# Interface variants of a nanobody designed against a DUF3168 protein

The target was a DUF3168 domain-containing protein, possibly represented here by a single domain. Its modelled binding site consisted mainly of two loop segments and several strand residues.

Target sequence: MTTPILPDVEALTLKALRARLKDVRVVADLPADWDAASPLVVAHRVGGAAIDPRFADRALMDVQTWHTNRRSASRLAREVRATLVDACRTAVSDAEGSLSHFQEVTGPWSPGPGDHATLSRFIATYQLTARAAR

Starting nanobody: EVQLLESGGGEVQPGGSLRLSCAASGFTVSTNSMSWYRQAPGKQREWVSVIFKTGLAIYAESVKGRFTISRDNAKNTLYLQMSSLRAEDTAVYYCAKLLFSPFRIIADYWGQGTLVTVKP

The target's loop segments spanned A28 to A37 and H116 to L119, and its strands supplied H44, Q64, W66 and R121. Numbering is sequential along each chain and follows no antibody scheme. All structures and binding changes were computed, not measured in the lab. Each design was made from, and compared with, the best so far, called the working design.

## I105V

The model indicated that I105V, in CDR3, weakened the interface. I105 had rested against a hydrophobic cluster formed by target L30, W34 and W66. The variant could not be placed reliably, but valine, one carbon smaller, may have filled this space less well. I105 was kept.

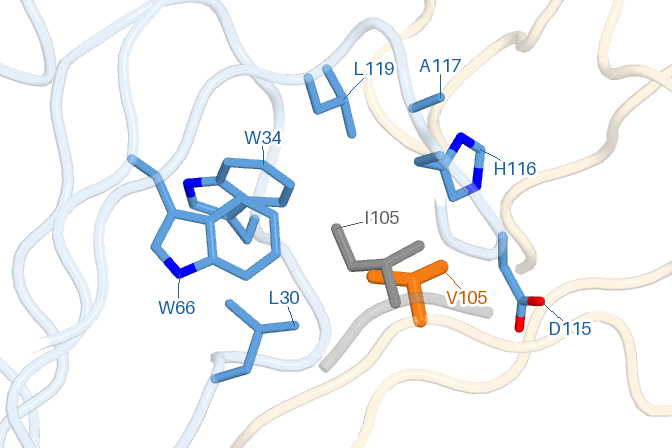
I105V beside target L30, W34 and W66, with the old side chain in gray, the new one in orange and target residues in blue. Dashes in these pictures mark polar contacts in a single prediction; the text counts only contacts that most of the models share.

## F52N and S101F

F52N and S101F together yielded a much looser predicted binder. F52 in CDR2 had covered target D35, A36 and L119, whereas S101 in CDR3 only grazed target L30. No dependable complex emerged. Either the lost aromatic surface or the added bulk could have been responsible, and both swaps were dropped.

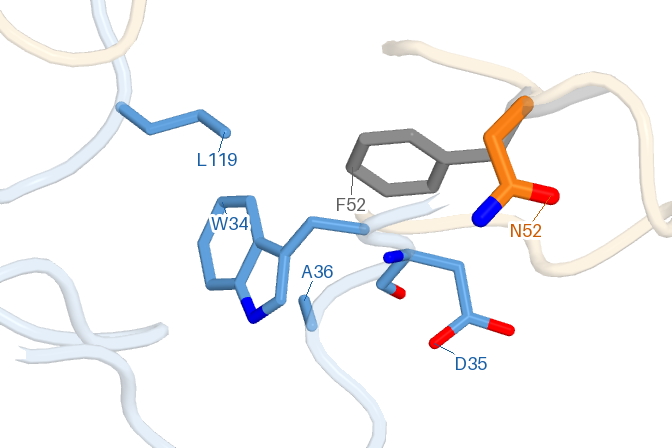
F52N overlaid on the earlier pose, with target W34, D35, A36 and L119.

## T54I

Relative to the working design, T54I was predicted to disfavor complex formation. T54 in CDR2 had touched target D35 and hydrogen-bonded to it. The variant's position was uncertain, but isoleucine has no hydroxyl to offer an aspartate, which may explain the decline. Threonine stayed.

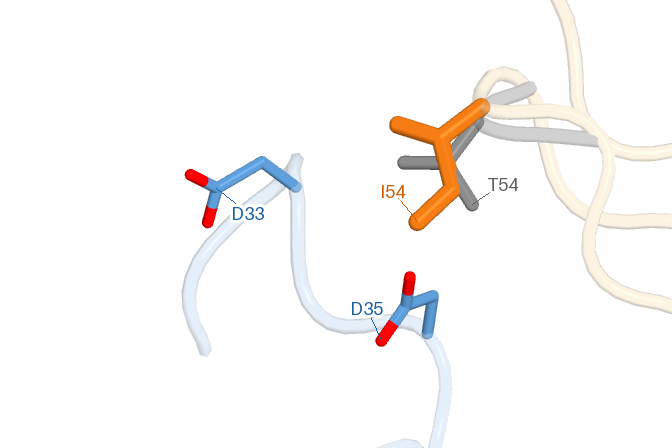
T54I overlaid on the earlier pose, with target D33 and D35.

## F100L and F103W

In the model, F100L with F103W weakened the interface. Within CDR3, F100 had lain against target L30, A32 and W34, while F103 met target H44 and bonded through its backbone to Q64. Without a trustworthy structure, the effects of shrinking one side chain and enlarging the other remained unexplained. Neither was retained.

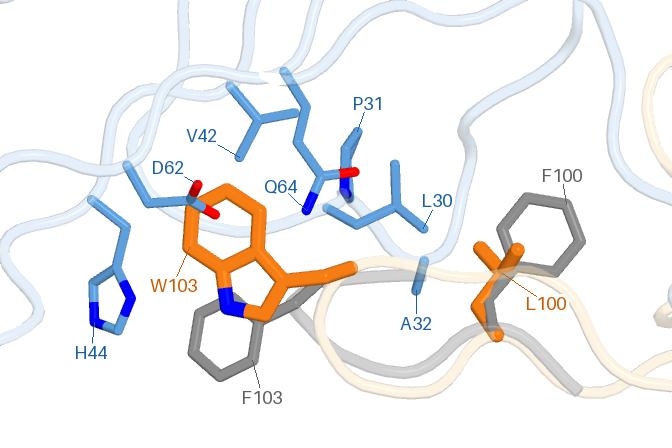
F100L and F103W with target L30, A32, H44 and Q64.

## L56R

L56R, applied to CDR2, yielded a much tighter predicted binder. Leucine had contacted target D35 and A37. Arginine kept both contacts, added A36 and donated a hydrogen bond to the D35 backbone, although binder Y37 lost its packing against target H116. A long side chain with a polar tip probably suited this loop, lying along the alanines while reaching a backbone carbonyl. This variant became the working design.

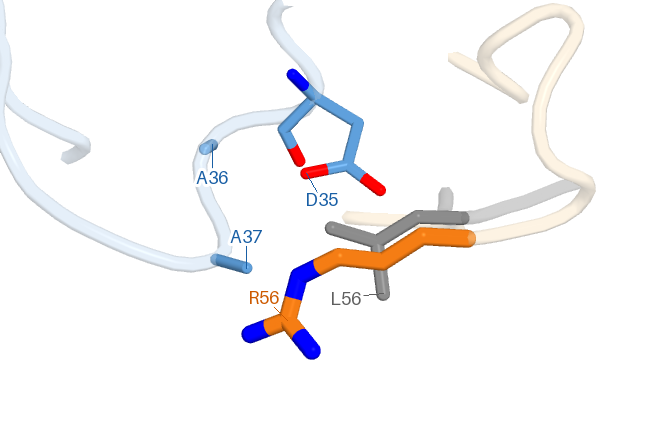
L56R with target D35, A36 and A37.

## F100I

Against the new working design, F100I was predicted to disfavor binding. Isoleucine preserved the contacts with target L30 and A32 but lost the one with W34, suggesting that the aromatic ring covered this nonpolar patch better than a shorter, branched side chain. F100 was kept.

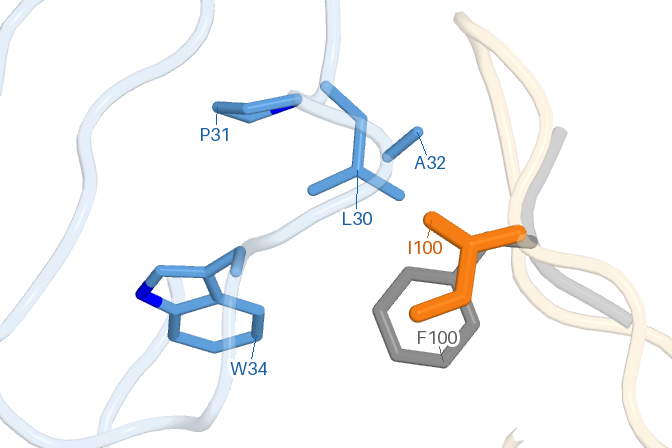
F100I with target L30, P31, A32 and W34.

## S35H

The model indicated that S35H greatly weakened the interface. Binder S35, in CDR1, had made only slight contact with target T118, and the variant had no reliable placement. A histidine ring may have been too large for the space, though the contacts did not establish this. The swap was discarded.

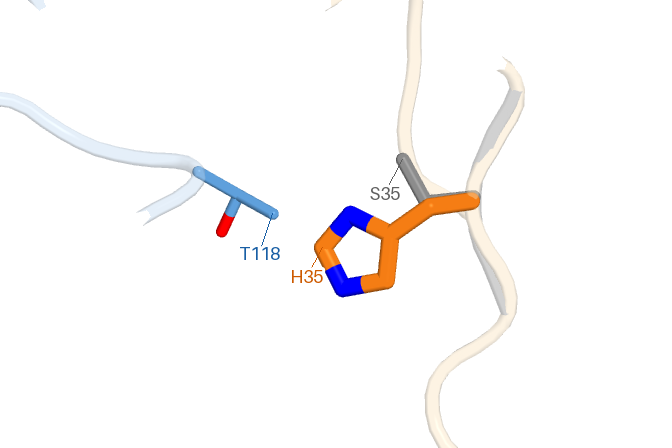
S35H overlaid on the earlier pose, with target T118.

## S35H and F52H

Combining S35H with F52H yielded a much looser predicted binder, which was set aside. Besides altering the serine near target T118, it put a more polar ring where F52 had met target D35, A36 and L119. No convincing complex was obtained. Since S35H alone had caused a large decline, the pair said little about F52H itself.

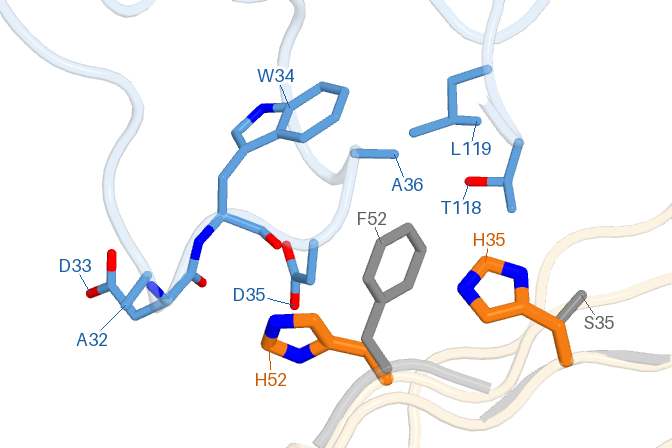
S35H and F52H overlaid on the earlier pose, with target D35, A36, T118 and L119.

## F100R

Compared with the working design, F100R appeared in the model to disfavor complex formation. Arginine still lay against target L30 and A32 and formed hydrogen bonds to the backbone of P31, A32 and W34, while binder Y37 gained packing on target A117. Like isoleucine, however, arginine gave up packing against W34. The new bonds apparently did not compensate for the ring, and F100 remained.

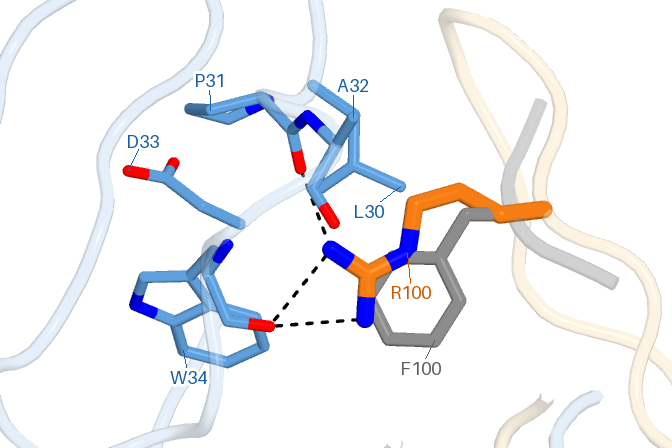
F100R with target L30, P31, A32 and W34.

## T54W and I105K

According to the model, T54W with I105K sharply weakened the interface. The pair removed the hydroxyl that bonded to target D35 and introduced a charge where isoleucine had met target L30, W34 and W66. Either was a plausible cause, but the new geometry was unresolved. Both were rejected.

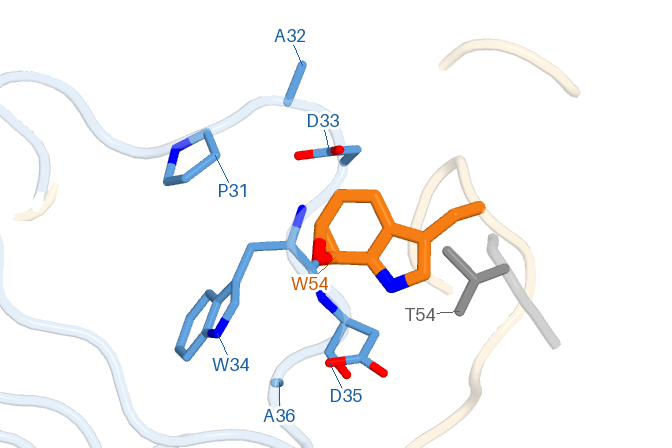
T54W with target D33, W34, D35 and A36.

## L98V and I106L

L98V and I106L, applied to CDR3, yielded a much looser predicted binder. L98 had brushed target T118, and I106 had rested on target H116. The variant lacked a dependable pose, and these modest contacts did not explain so large an effect from conservative swaps. Neither was carried forward.

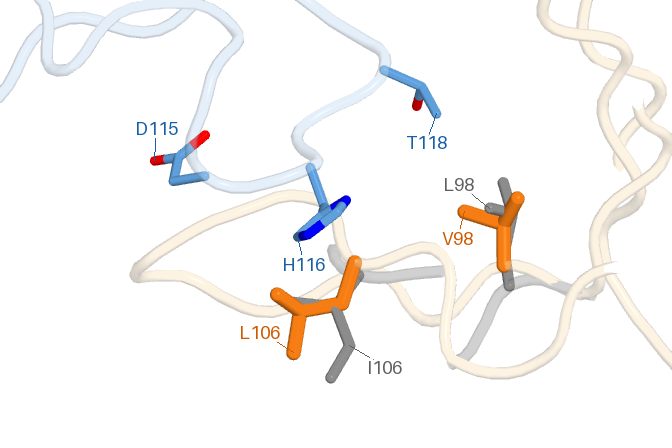
L98V and I106L overlaid on the earlier pose, with target D115, H116 and T118.

## A107Y

Relative to the working design, A107Y was predicted to strongly disfavor binding. A107 in CDR3 had only just reached target H116. The tyrosine variant could not be positioned with confidence, so crowding of H116 or of the binder's own loop was only a possible explanation. Alanine was retained.

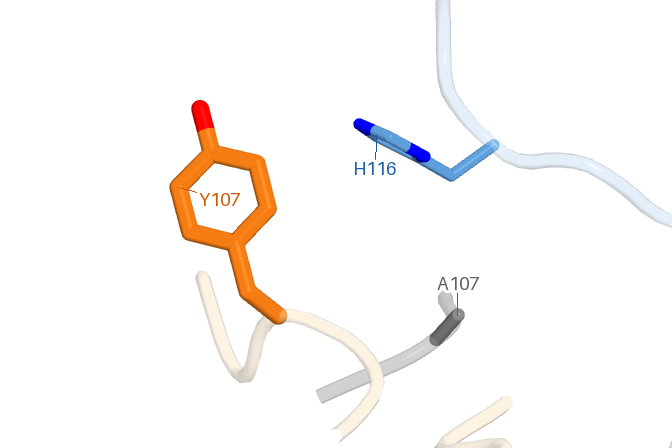
A107Y overlaid on the earlier pose, with target H116.

## I58L

The model indicated that I58L left the interface about as strong as before. I58 in CDR2 had sat against target L119, whereas leucine lightly touched both A36 and L119. The position seemed to tolerate either hydrophobic isomer. With no clear gain, the working design kept I58.

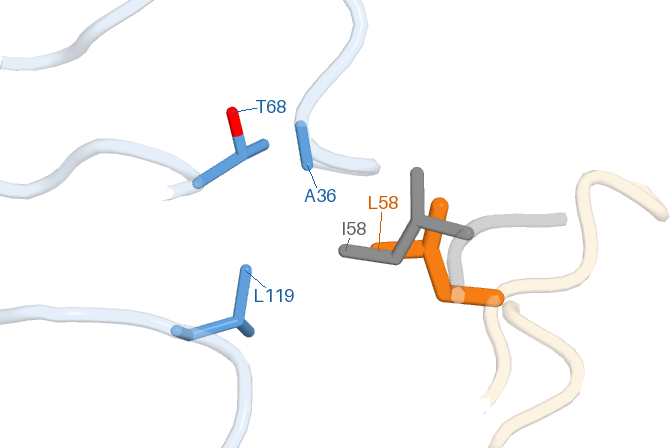
I58L with target A36, T68 and L119.

## R56K and I105L

R56K with I105L yielded a much looser predicted binder, with no reliable structure. Lysine kept the charge but lacked the guanidinium group of R56, which had engaged target D35 to A37. Leucine shifted the branch point of the side chain facing target L30, W34 and W66. Exact shape may have mattered at either position, and both swaps were dropped.

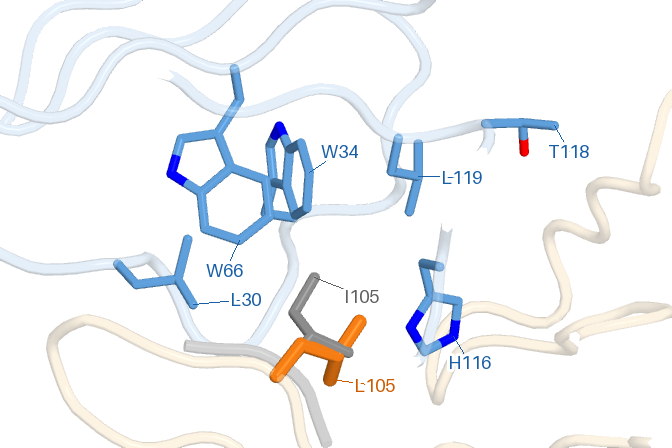
I105L with target L30, W34 and W66.

## R56Y and F100W

Against the working design, R56Y with F100W was predicted to strongly disfavor complex formation. Tyrosine replaced the arginine bonded to the backbone of target D35, and tryptophan enlarged the ring facing target L30, A32 and W34. The resulting arrangement was uncertain, and neither swap could be blamed individually. The pair was discarded.

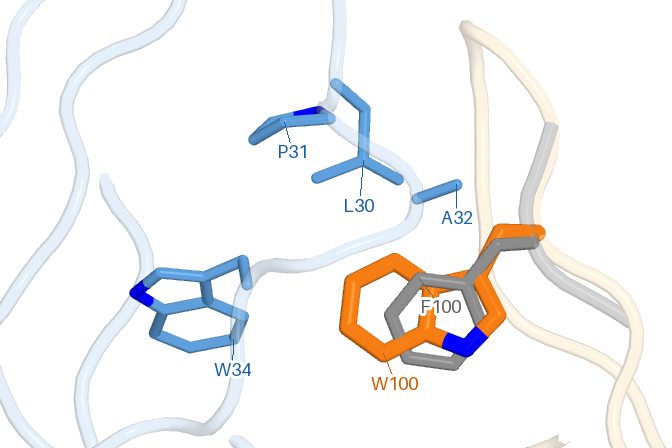
F100W with target L30, P31, A32 and W34.

## F103R

In the model, F103R strengthened the interface. Arginine preserved the packing against target H44 and the hydrogen bond from the binder's backbone to Q64. It added a salt bridge with target D29 and a hydrogen bond to H44. These polar neighbors probably suited a positively charged donor better than a phenyl ring. F103R joined L56R in the working design.

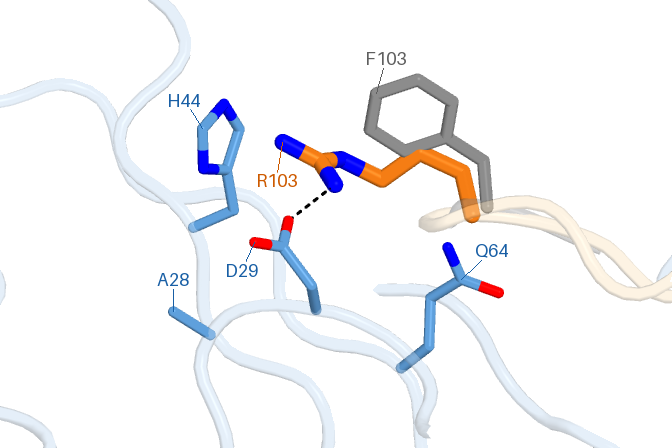
F103R with target A28, D29, H44 and Q64.

## S101T and R104S

S101T and R104S, applied together to CDR3, yielded a tighter predicted binder. T101 grazed target L30 just as serine had. R104 had held a positive charge close to target R121, whereas S104 formed a hydrogen bond with it. Binder L98 also gained packing against target T118. Relief of charge repulsion was a plausible explanation, although neither swap was tested alone. Both were carried forward.

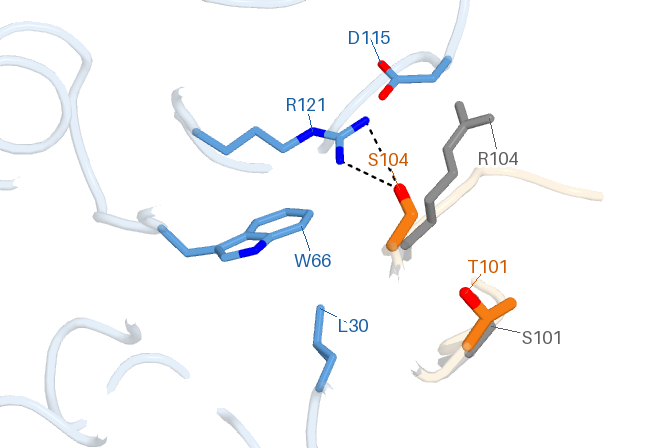
S101T and R104S with target L30, W66, D115 and R121.

## F100E and I105R

Relative to that working design, F100E with I105R was predicted to strongly disfavor binding. F100 had by then been contacting target L30 and A32, and I105 still met L30, W34 and W66. No credible pose was found, possibly because charged groups are costly to bury against this hydrophobic surface. Neither swap was kept.

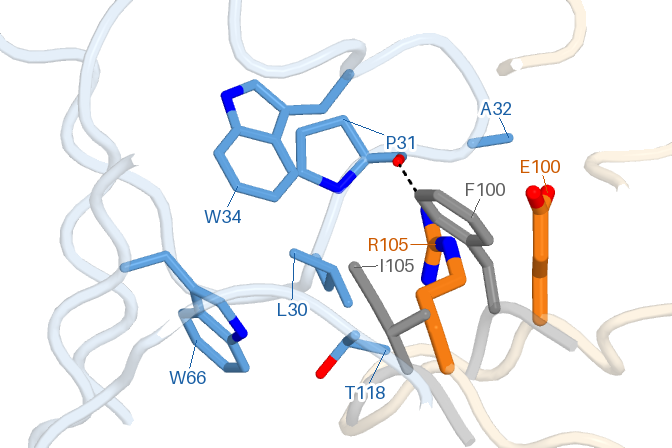
F100E and I105R with target L30, A32, W34 and W66.

## The resulting design and the target's preferences

The best design overall carried L56R, S101T, F103R and R104S. It had a confidently modelled interface and was predicted to bind far better than the starting nanobody.

Final sequence: EVQLLESGGGEVQPGGSLRLSCAASGFTVSTNSMSWYRQAPGKQREWVSVIFKTGRAIYAESVKGRFTISRDNAKNTLYLQMSSLRAEDTAVYYCAKLLFTPRSIIADYWGQGTLVTVKP

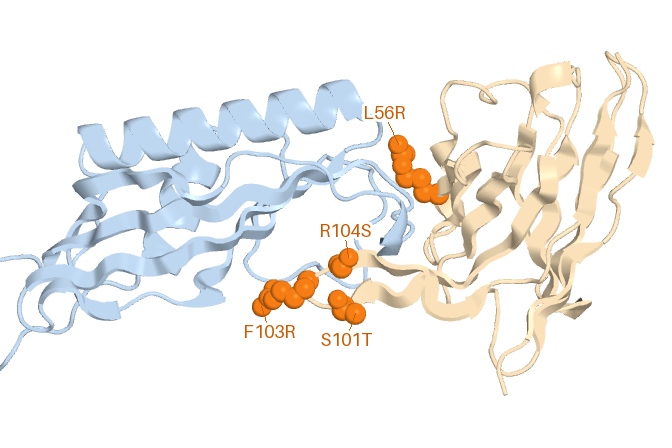
The whole final complex, with the target in pale blue, the binder in pale orange and the side chains that differ from the start as orange spheres.

The predictions favored hydrophobic CDR3 side chains against the target's nonpolar patch: I105 on L30, W34 and W66, and F100 on L30 and A32. Between these two binder positions, they favored polar complementarity. R103 paired with target D29 and hydrogen-bonded to H44 and the A28 backbone, while S104 offered target R121 a neutral partner. Backbone hydrogen bonds from binder P102 to target L30, and from R103 to target Q64, accompanied these contacts.

In CDR2, the preferred arrangement placed aromatic F52 against target W34 to A36 and L119, the T54 hydroxyl at target D35, and the long R56 side chain along target D35 to A37. Binder position 58 accepted isoleucine or leucine. Framework residues Y37, R45, W47 and W110, none of which was varied, joined L98 in covering target H116, T118 and L119.

The predictions argued against bulky replacements for binder S35 and A107, loss of the hydroxyl at 54, loss of the ring at 100 and shortening of I105. A charge at 105, a polar residue at 52 and arginine at 104 also looked unfavorable, though only on the evidence of paired swaps. Extra hydrogen bonds were not sufficient in themselves: arginine added them at 56, 100 and 103, but improved predicted binding only at 56 and 103, where it also preserved the packing of the residue it replaced.